A glutamate on a helix of Antigen 84 from Pseudoclavibacter marks a largely helical site, where charged side chains and glutamines lie among hydrophobic ones. The binder is a 113-residue nanobody, and both chains are numbered sequentially, with no antibody numbering scheme. All structures and binding effects here come from computation, and none has been measured.

Target sequence: MRHRRFNVRSEDVRTKRFNALKFDGCYDVREVDQFLDQAAAALEGHENGEPDQAQIVTAHEVEAVKFTSRVYERGYSAQEVDVFLEELATALGSYESETGAEGVADA

Starting nanobody: DVQLVESGGGLVQPGGSLRLSCAASESTDPIVYEAWYRQGPGEQRELVAVIYASGSTRYADSVKGRFTISRDNAKNMVYLLMSNLRPEDTAVYYCNRNGKTPWGQGTQVTVSS

Predicted structure:
Amino acid sequence: MRHRRFNVRSEDVRTKRFNALKFDGCYDVREVDQFLDQAAAALEGHENGEPDQAQIVTAHEVEAVKFTSRVYERGYSAQEVDVFLEELATALGSYESETGAEGVADA
Amino acid sequence: DVQLVESGGGLVQPGGSLRLSCAASESTDPIVYEAWYRQGPGEQRELVAVIYASGSTRYADSVKGRFTISRDNAKNMVYLLMSNLRPEDTAVYYCNRNGKTPWGQGTQVTVSS
């Protein structure tokens, strides 16, 4: 079960829900949704062996992404998003460290 | 919602250069990345170069050192500077934002001796 938390799949990204808050500590919903759509496509590319999709959003881009903060508008909980981004970067990083090998090998 | 129009293609000899342009309409959608793809005759569309919102870039191995992607935010333009062109670079080139459909008509690049 621990591997499932560190091995986020494209479907997990597409079904992920964040609490919507109106006060401090929120990210812009559209920015998060648009980025996660691309991250899901990258994970799906790895899962299906489709290298073009897998190349676009990397663990580096997940670690570097910045979202606009919302204070007086509804947004996604930044804390929940940041935790999920760490899991996402771990999953992407696992695929990327296996570059040149067919199939997935756990650590 | 965004409209992307490619231009700048043409016929060029091996070793030549071209600069492709991609004009994007105004859009409120956040940019994750913009990219150039290409599709040769009878081939699948393949990724050529990516520029992220941060300004970071990545390239397909086949074009590294020869192609440069850039963005001019003031003009809402993305460019692909292609140098030292080879016959295998012959393709229709497409620009795209965030993987969204529909794709534009593309611009033909033909490298022929």
């Amino acid at each position: 079960m621990r591997h499932r938390r560190f091995n986020v799949r494209s479907e997990d990204v597409r079904t992920k829900r964040f609490n919507a808050l109106k006060f401090d500590g929120c990210y812009d919903v559209r920015e998060v949704d648009q980025f996660l759509d691309q991250a899901a496509a990258a994970l799906e590319g790895h899962e299906n062996g489709e290298p073009d999709q897998a190349q676009i959003v990397t663990a580096h881009e997940v670690e570097a992404v910045k979202f606009t903060s919302r204070v007086y508008e509804r947004g996604y909980s930044a804390q929940e998003v940041d935790v999920f981004l760490e899991e996402l970067a771990t999953a992407l990083g696992s695929y990327e460290s296996e570059t040149g090998a067919e199939g997935v090998a756990d650590a | 919602d965004v409209q992307l129009v490619e231009s700048g293609g043409g016929l060029v000899q091996p070793g030549g250069s071209l600069r492709l342009s991609c004009a994007a309409s105004e859009s409120t959608d956040p940019i994750v990345y913009e990219a150039w793809y290409r599709q040769g005759p009878g081939e699948q569309r393949e990724l050529v170069a990516v520029i992220y919102a941060s300004g970071s870039t990545r390239y397909a191995d086949s074009v590294k050192g020869r192609f440069t992607i850039s963005r001019d935010n003031a003009k809402n333009m993305v460019y692909l500077l292609m140098s030292n062109l080879r016959p295998e670079d012959t393709a229709v080139y497409y620009c795209n934002r965030n993987g969204k459909t529909p794709w534009g008509q593309g611009t033909q690049v033909t490298v022929s001796s």

That glutamate is target E61. In the starting model, Y52 in the binder's CDR2 loop rests against it and against target I56. CDR1 runs along the target from R30 to Q38, and N98 in CDR3 meets target Q34 and Q38. Every substitution below is in the binder.

The first candidate, Y33W/Y52L/N98G, is a far poorer predicted binder than the start. Originally, Y33 in CDR1 and the backbone of N98 both hydrogen-bond to target Q38, while Y52 bonds to the backbone of target I56. A leucine side chain cannot form such a bond, tryptophan needs more room, and glycine loosens a loop. The variant has no reliable pose, and the blame cannot be divided.

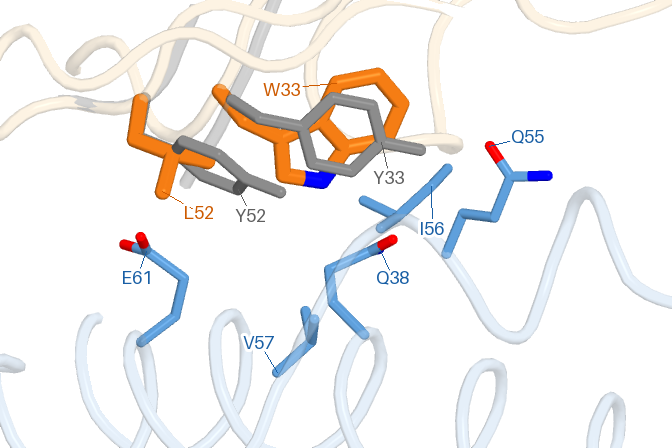
Y33W and Y52L are laid onto the earlier pose near target Q38, I56 and E61, with old side chains gray, new ones orange and target residues blue. The close-ups each come from a single predicted structure, whose polar contacts are dashed; some don't hold up in repeat predictions, and the text doesn't count them.

T28I/Y52S/S56D also comes out far behind the start in the prediction. Isoleucine lacks the hydroxyl of T28, a CDR1 residue that hydrogen-bonds to target R30, and serine has little of the reach of Y52. Aspartate at CDR2 position 56 may be repelled by target E61. These are inferences, since the model cannot place the variant with confidence.

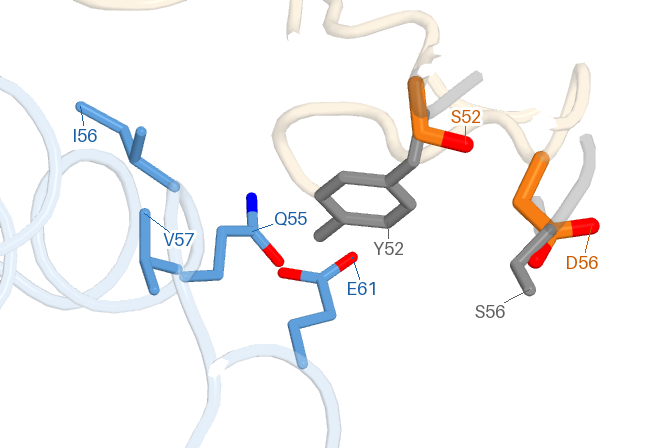
Y52S and S56D appear with target Q55, I56, V57 and E61.

The calculation strongly disfavors D29Q/Y52L/S54G. It removes the charge behind the salt bridge from CDR1's D29 to target R30, the ring of Y52, and a CDR2 serine that grazes target E61. No dependable pose emerges. Loss of Y52 is common to the candidates so far, though none isolates it.

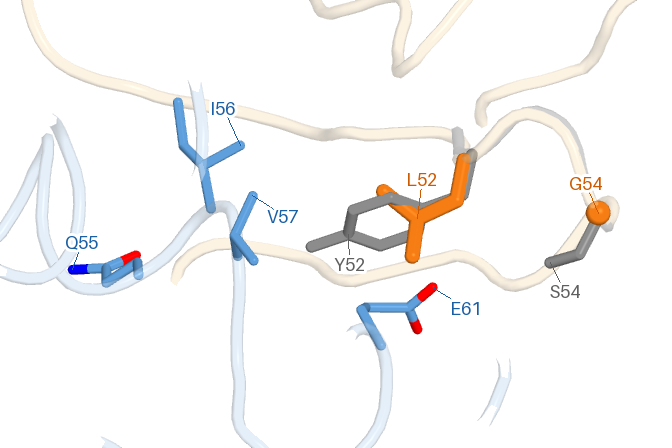
Y52L and S54G are overlaid on the earlier pose beside target I56 and E61.

V32Q alone is computed to be highly unfavorable. This CDR1 valine nestles against target Q34, F35 and Q38, and with glutamine the nanobody has no convincing placement. A compact nonpolar side chain probably suits the spot beside the phenylalanine ring, where a longer amide would be costly to bury.

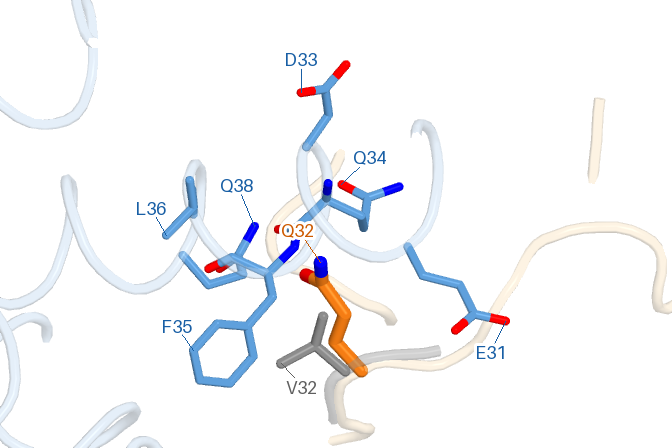
V32Q is superimposed on the earlier pose among target Q34, F35 and Q38.

Y33R is far inferior to the start by the score. The tyrosine lies against target Q38 and I56, besides bonding to Q38. Arginine can donate hydrogen bonds too, yet it yields no trustworthy pose, which suggests that a flexible, charged chain cannot stand in for the ring.

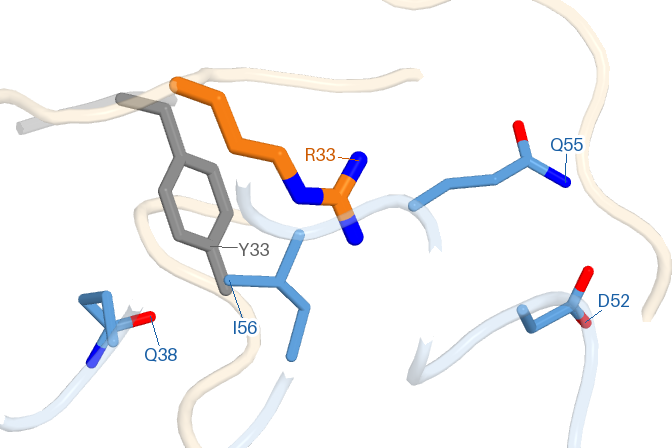
Y33R is shown with target Q38, D52, Q55 and I56.

With Y52K, the nanobody is again a much poorer predicted binder. Lysine might seem a natural partner for target E61, but the model settles on no clear arrangement. Positive charge alone apparently does not replace the tyrosine's packing against target I56 and E61 and its bond to the target backbone.

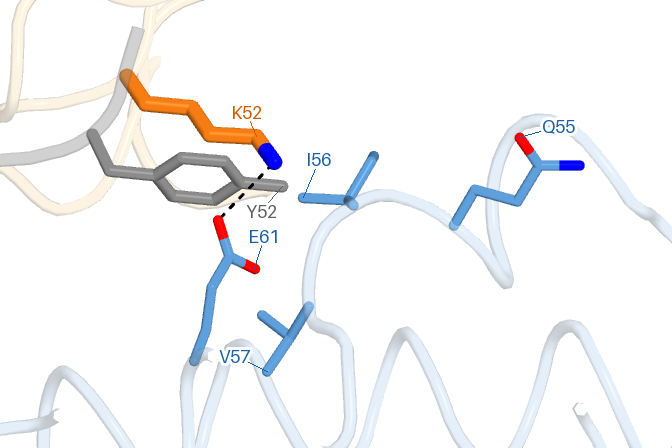
Y52K is drawn beside target Q55, I56, V57 and E61.

Y33Q/Y52N/N98S is heavily disfavored by the calculation. All three positions stay polar, but the two rings that meet target I56 disappear, and the side chain against target Q34 shortens. The pose is unresolved, so one can only infer that hydrogen-bonding groups need a suitable shape behind them.

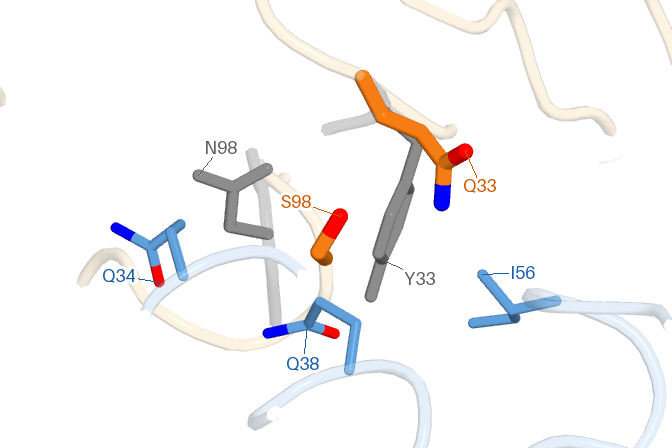
N98S and Y33Q are laid onto the earlier pose near target Q34, Q38 and I56.

D29S comes out about level with the start in the prediction. The salt bridge to target R30 dwindles to a glancing contact, and binder T28 loses its hydrogen bond to the same arginine. These polar links seem to contribute little, perhaps because water competes for them. The start remains the best design so far.

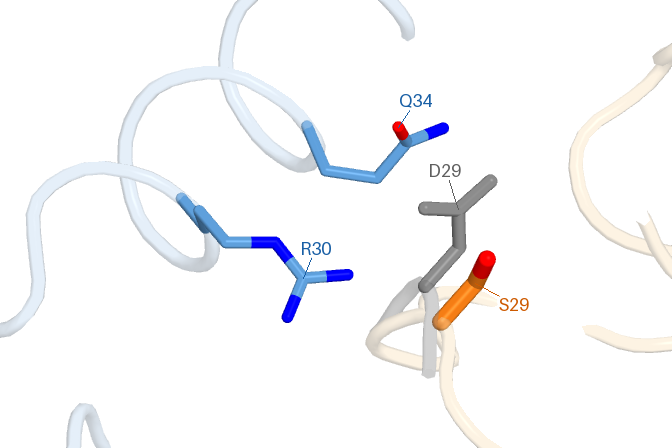
D29S appears with target R30 and Q34.

S56R is a better predicted binder than the start. Where serine only brushes target E61, arginine lies along H60 and E61, hydrogen-bonding to the histidine and forming a salt bridge with the glutamate. The gain belongs to this one substitution and plausibly reflects both longer reach and complementary charge. It is carried forward.

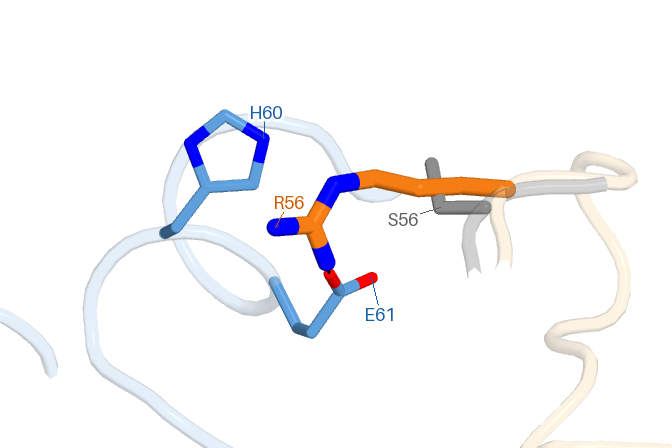
S56R is shown beside target H60 and E61.

D29N/Y52H/R56N is inferior by the score to the S56R design and is dropped. N29 hydrogen-bonds to target R30 in place of the salt bridge. H52 keeps the bond to the target I56 backbone and still touches E61, but no longer packs against I56. N56 bonds to target H60 and E61 without pairing charges. Binder S54 gains a bond to target E61 and framework L47 meets target D52, apparently too little to offset the lost charges and packing.

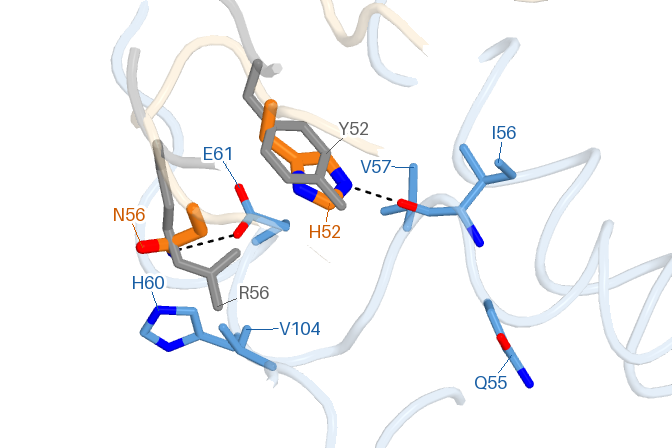
R56N and Y52H are drawn with target I56, H60 and E61.

V32D/R56L/K100N falls far behind the best design so far in the prediction. It puts a charge beside target F35, removes the arginine paired with target E61, and alters a CDR3 lysine that hardly reaches target Q34. No credible pose results. The aspartate is a natural suspect given V32Q, but it is not tested alone.

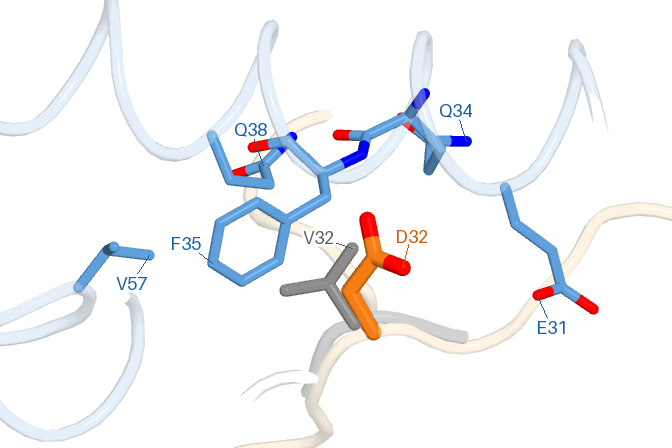
V32D is overlaid on the earlier pose among target E31, Q34, F35 and Q38.

D29E/Y52N/N98K is likewise computed to be very unfavorable. Glutamate preserves the charge facing target R30, whereas asparagine gives up the ring against target I56, and lysine brings length and charge to the spot by target Q34 and Q38. The latter two look more disruptive, but without a reliable pose the contacts cannot decide.

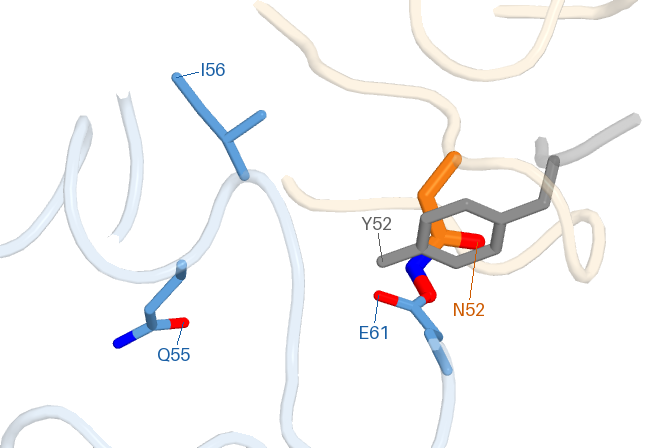
Y52N appears beside target Q55, I56 and E61.

P30F/Y52R/R58K is favored by the calculation over the S56R design, and all three substitutions are kept. In CDR1, proline lies against target R30 and E31, while phenylalanine retains E31 and reaches the aromatic F67. R52 hydrogen-bonds to the target backbone at Q55 and I56 and adds a salt bridge with E61. In CDR2, K58 trades a bond to the target Q55 backbone for packing against that residue and a salt bridge with target D52.

Elsewhere, binder L47 shifts from target I56 to D52, binder R56 bonds to target T58, and binder V32 and N98 stop packing against target Q34. At position 52, arginine's branched, planar tip may serve backbone and carboxylate together in a way lysine cannot. However, Y52K is tested in a different background, and no substitution here can take sole credit.

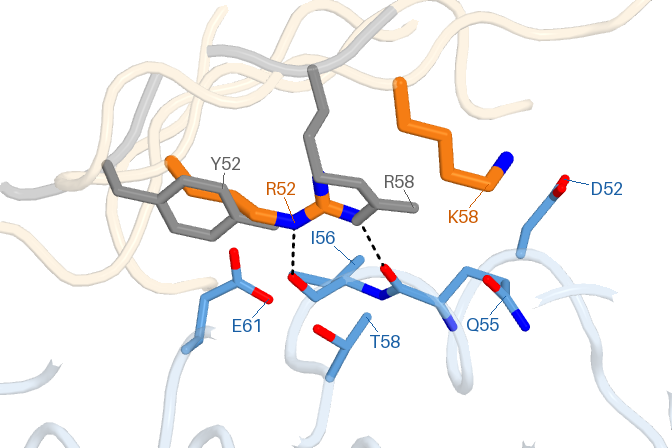
Y52R and R58K are shown with target D52, Q55, I56, T58 and E61.

D29W/A53F/R56T comes out ahead in the prediction and becomes the best design so far. D29 by now only skims target R30, whereas tryptophan lies against R30 and E31. In CDR2, A53 has no lasting contact, but phenylalanine fits among target F35, E61, A64 and V65, a mostly nonpolar patch. T56 gives up the arginine's salt bridge and its contacts with target T58 and H60, leaving a hydrogen bond to E61.

Binder V32 regains target Q34, and the L47 backbone bonds to target D52. Binder R52 loses its bond to target I56 but rests against T58. The new aromatic packing probably drives the gain, and R56 may be dispensable now that R52 pairs with the glutamate, though these effects are not separated.

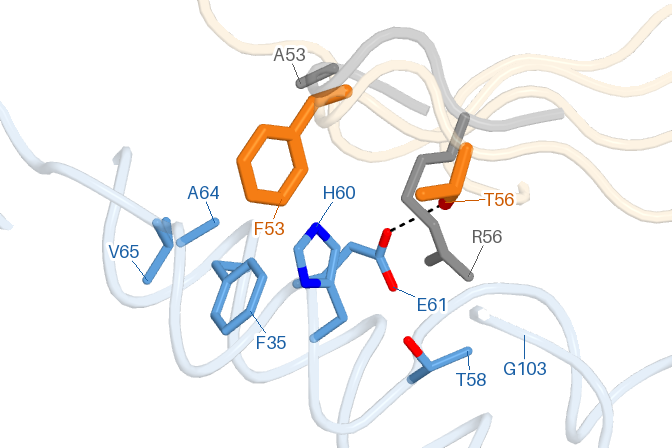
R56T and A53F are drawn among target F35, H60, E61, A64 and V65.

T57Y is computed to be roughly neutral and is not kept. This CDR2 threonine scarcely meets target D106, while tyrosine leans on target A105, and binder T56 picks up target H60. The tyrosine's contact lies near the end of the target chain, where flexibility may limit its value.

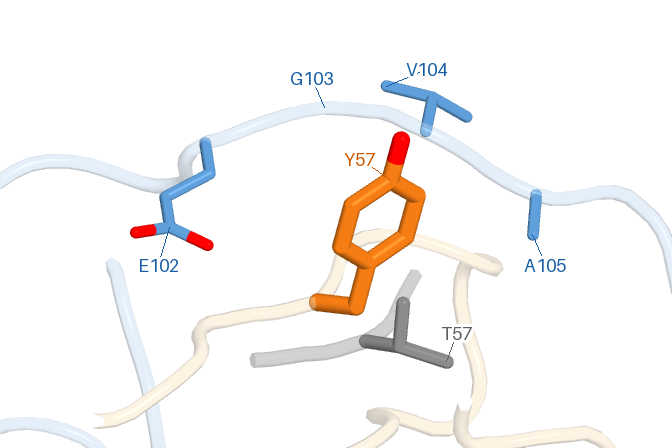
T57Y appears with target E102, G103, V104 and A105.

By the score, Y33F/T56N/T57V is about equal to the best design so far, which stays in place. Y33 no longer hydrogen-bonds to target Q38 at this stage, and phenylalanine preserves its packing against Q38 and I56, suggesting that the ring matters more than the hydroxyl. N56 only grazes target H60 and E61, V57 makes no stable contact, and binder R52 loses its salt bridge. The contacts do not explain why these losses cost so little.

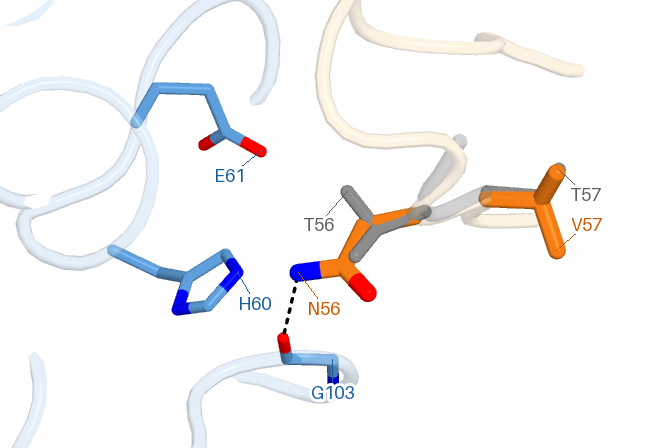
T56N and T57V are shown near target H60, E61 and G103.

F30R/S54Y/N98A is a far poorer predicted binder than the best design so far. There, F30 sits against target E31, Q34, F35 and F67, S54 bonds to target E61, and N98 rests on target Q34. Arginine may suit the aromatic neighbors badly, tyrosine may crowd the glutamate, and alanine offers less surface. The variant cannot be placed reliably, so the cause stays open.

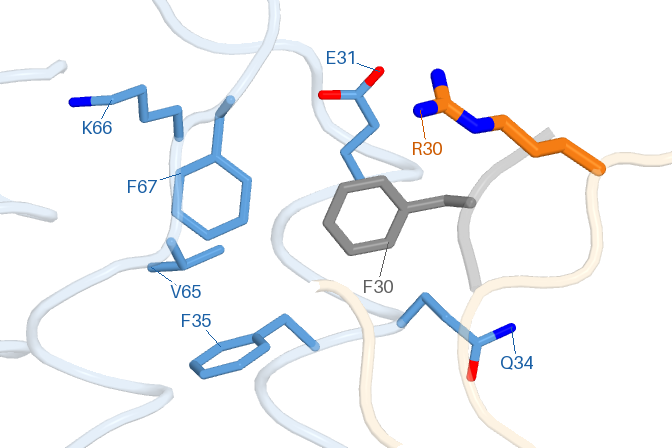
F30R is superimposed on the earlier pose among target E31, Q34, F35 and F67.

The best design overall carries D29W/P30F/Y52R/A53F/S56T/R58K. It is a far better predicted binder than the start, and its interface is modelled with confidence.

Final nanobody: DVQLVESGGGLVQPGGSLRLSCAASESTWFIVYEAWYRQGPGEQRELVAVIRFSGTTKYADSVKGRFTISRDNAKNMVYLLMSNLRPEDTAVYYCNRNGKTPWGQGTQVTVSS

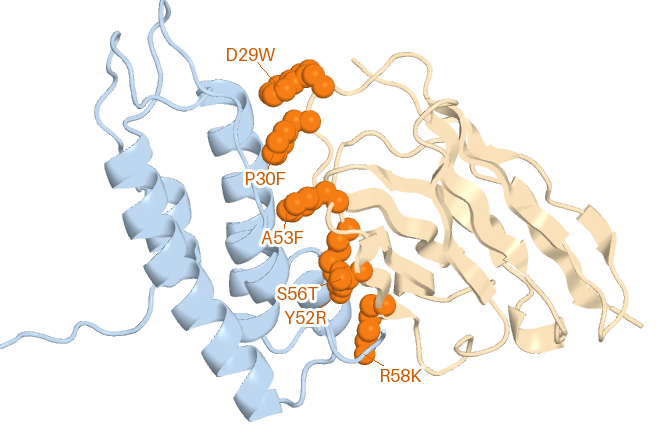
The whole final complex has the target in pale blue and the binder in pale orange, with side chains that differ from the start as orange spheres.

Against this target, the predictions favor a binder that covers the nonpolar surface around target F35, with phenylalanines at binder positions 30 and 53 and a compact valine at 32. Binder position 33 suits a tyrosine or phenylalanine ring against target Q38 and I56. Binder N98 is best retained beside target Q34 and Q38, although it is never changed alone. Position 29 is more permissive, accepting serine and carrying tryptophan in the best design.

Around target E61, the predictions favor hydrogen-bond donors: arginine at binder position 52, where it also reaches the target backbone, serine at 54, and arginine at 56, or threonine there once R52 and the new rings are present. Binder L47 and K58 complete the interface near target D52 and Q55, while extra bulk at 57 brings no clear predicted gain. The calculations argue against polar or charged side chains at 32, arginine at 33 and lysine at 52, and every combination with leucine, serine or asparagine at 52 is also strongly disfavored.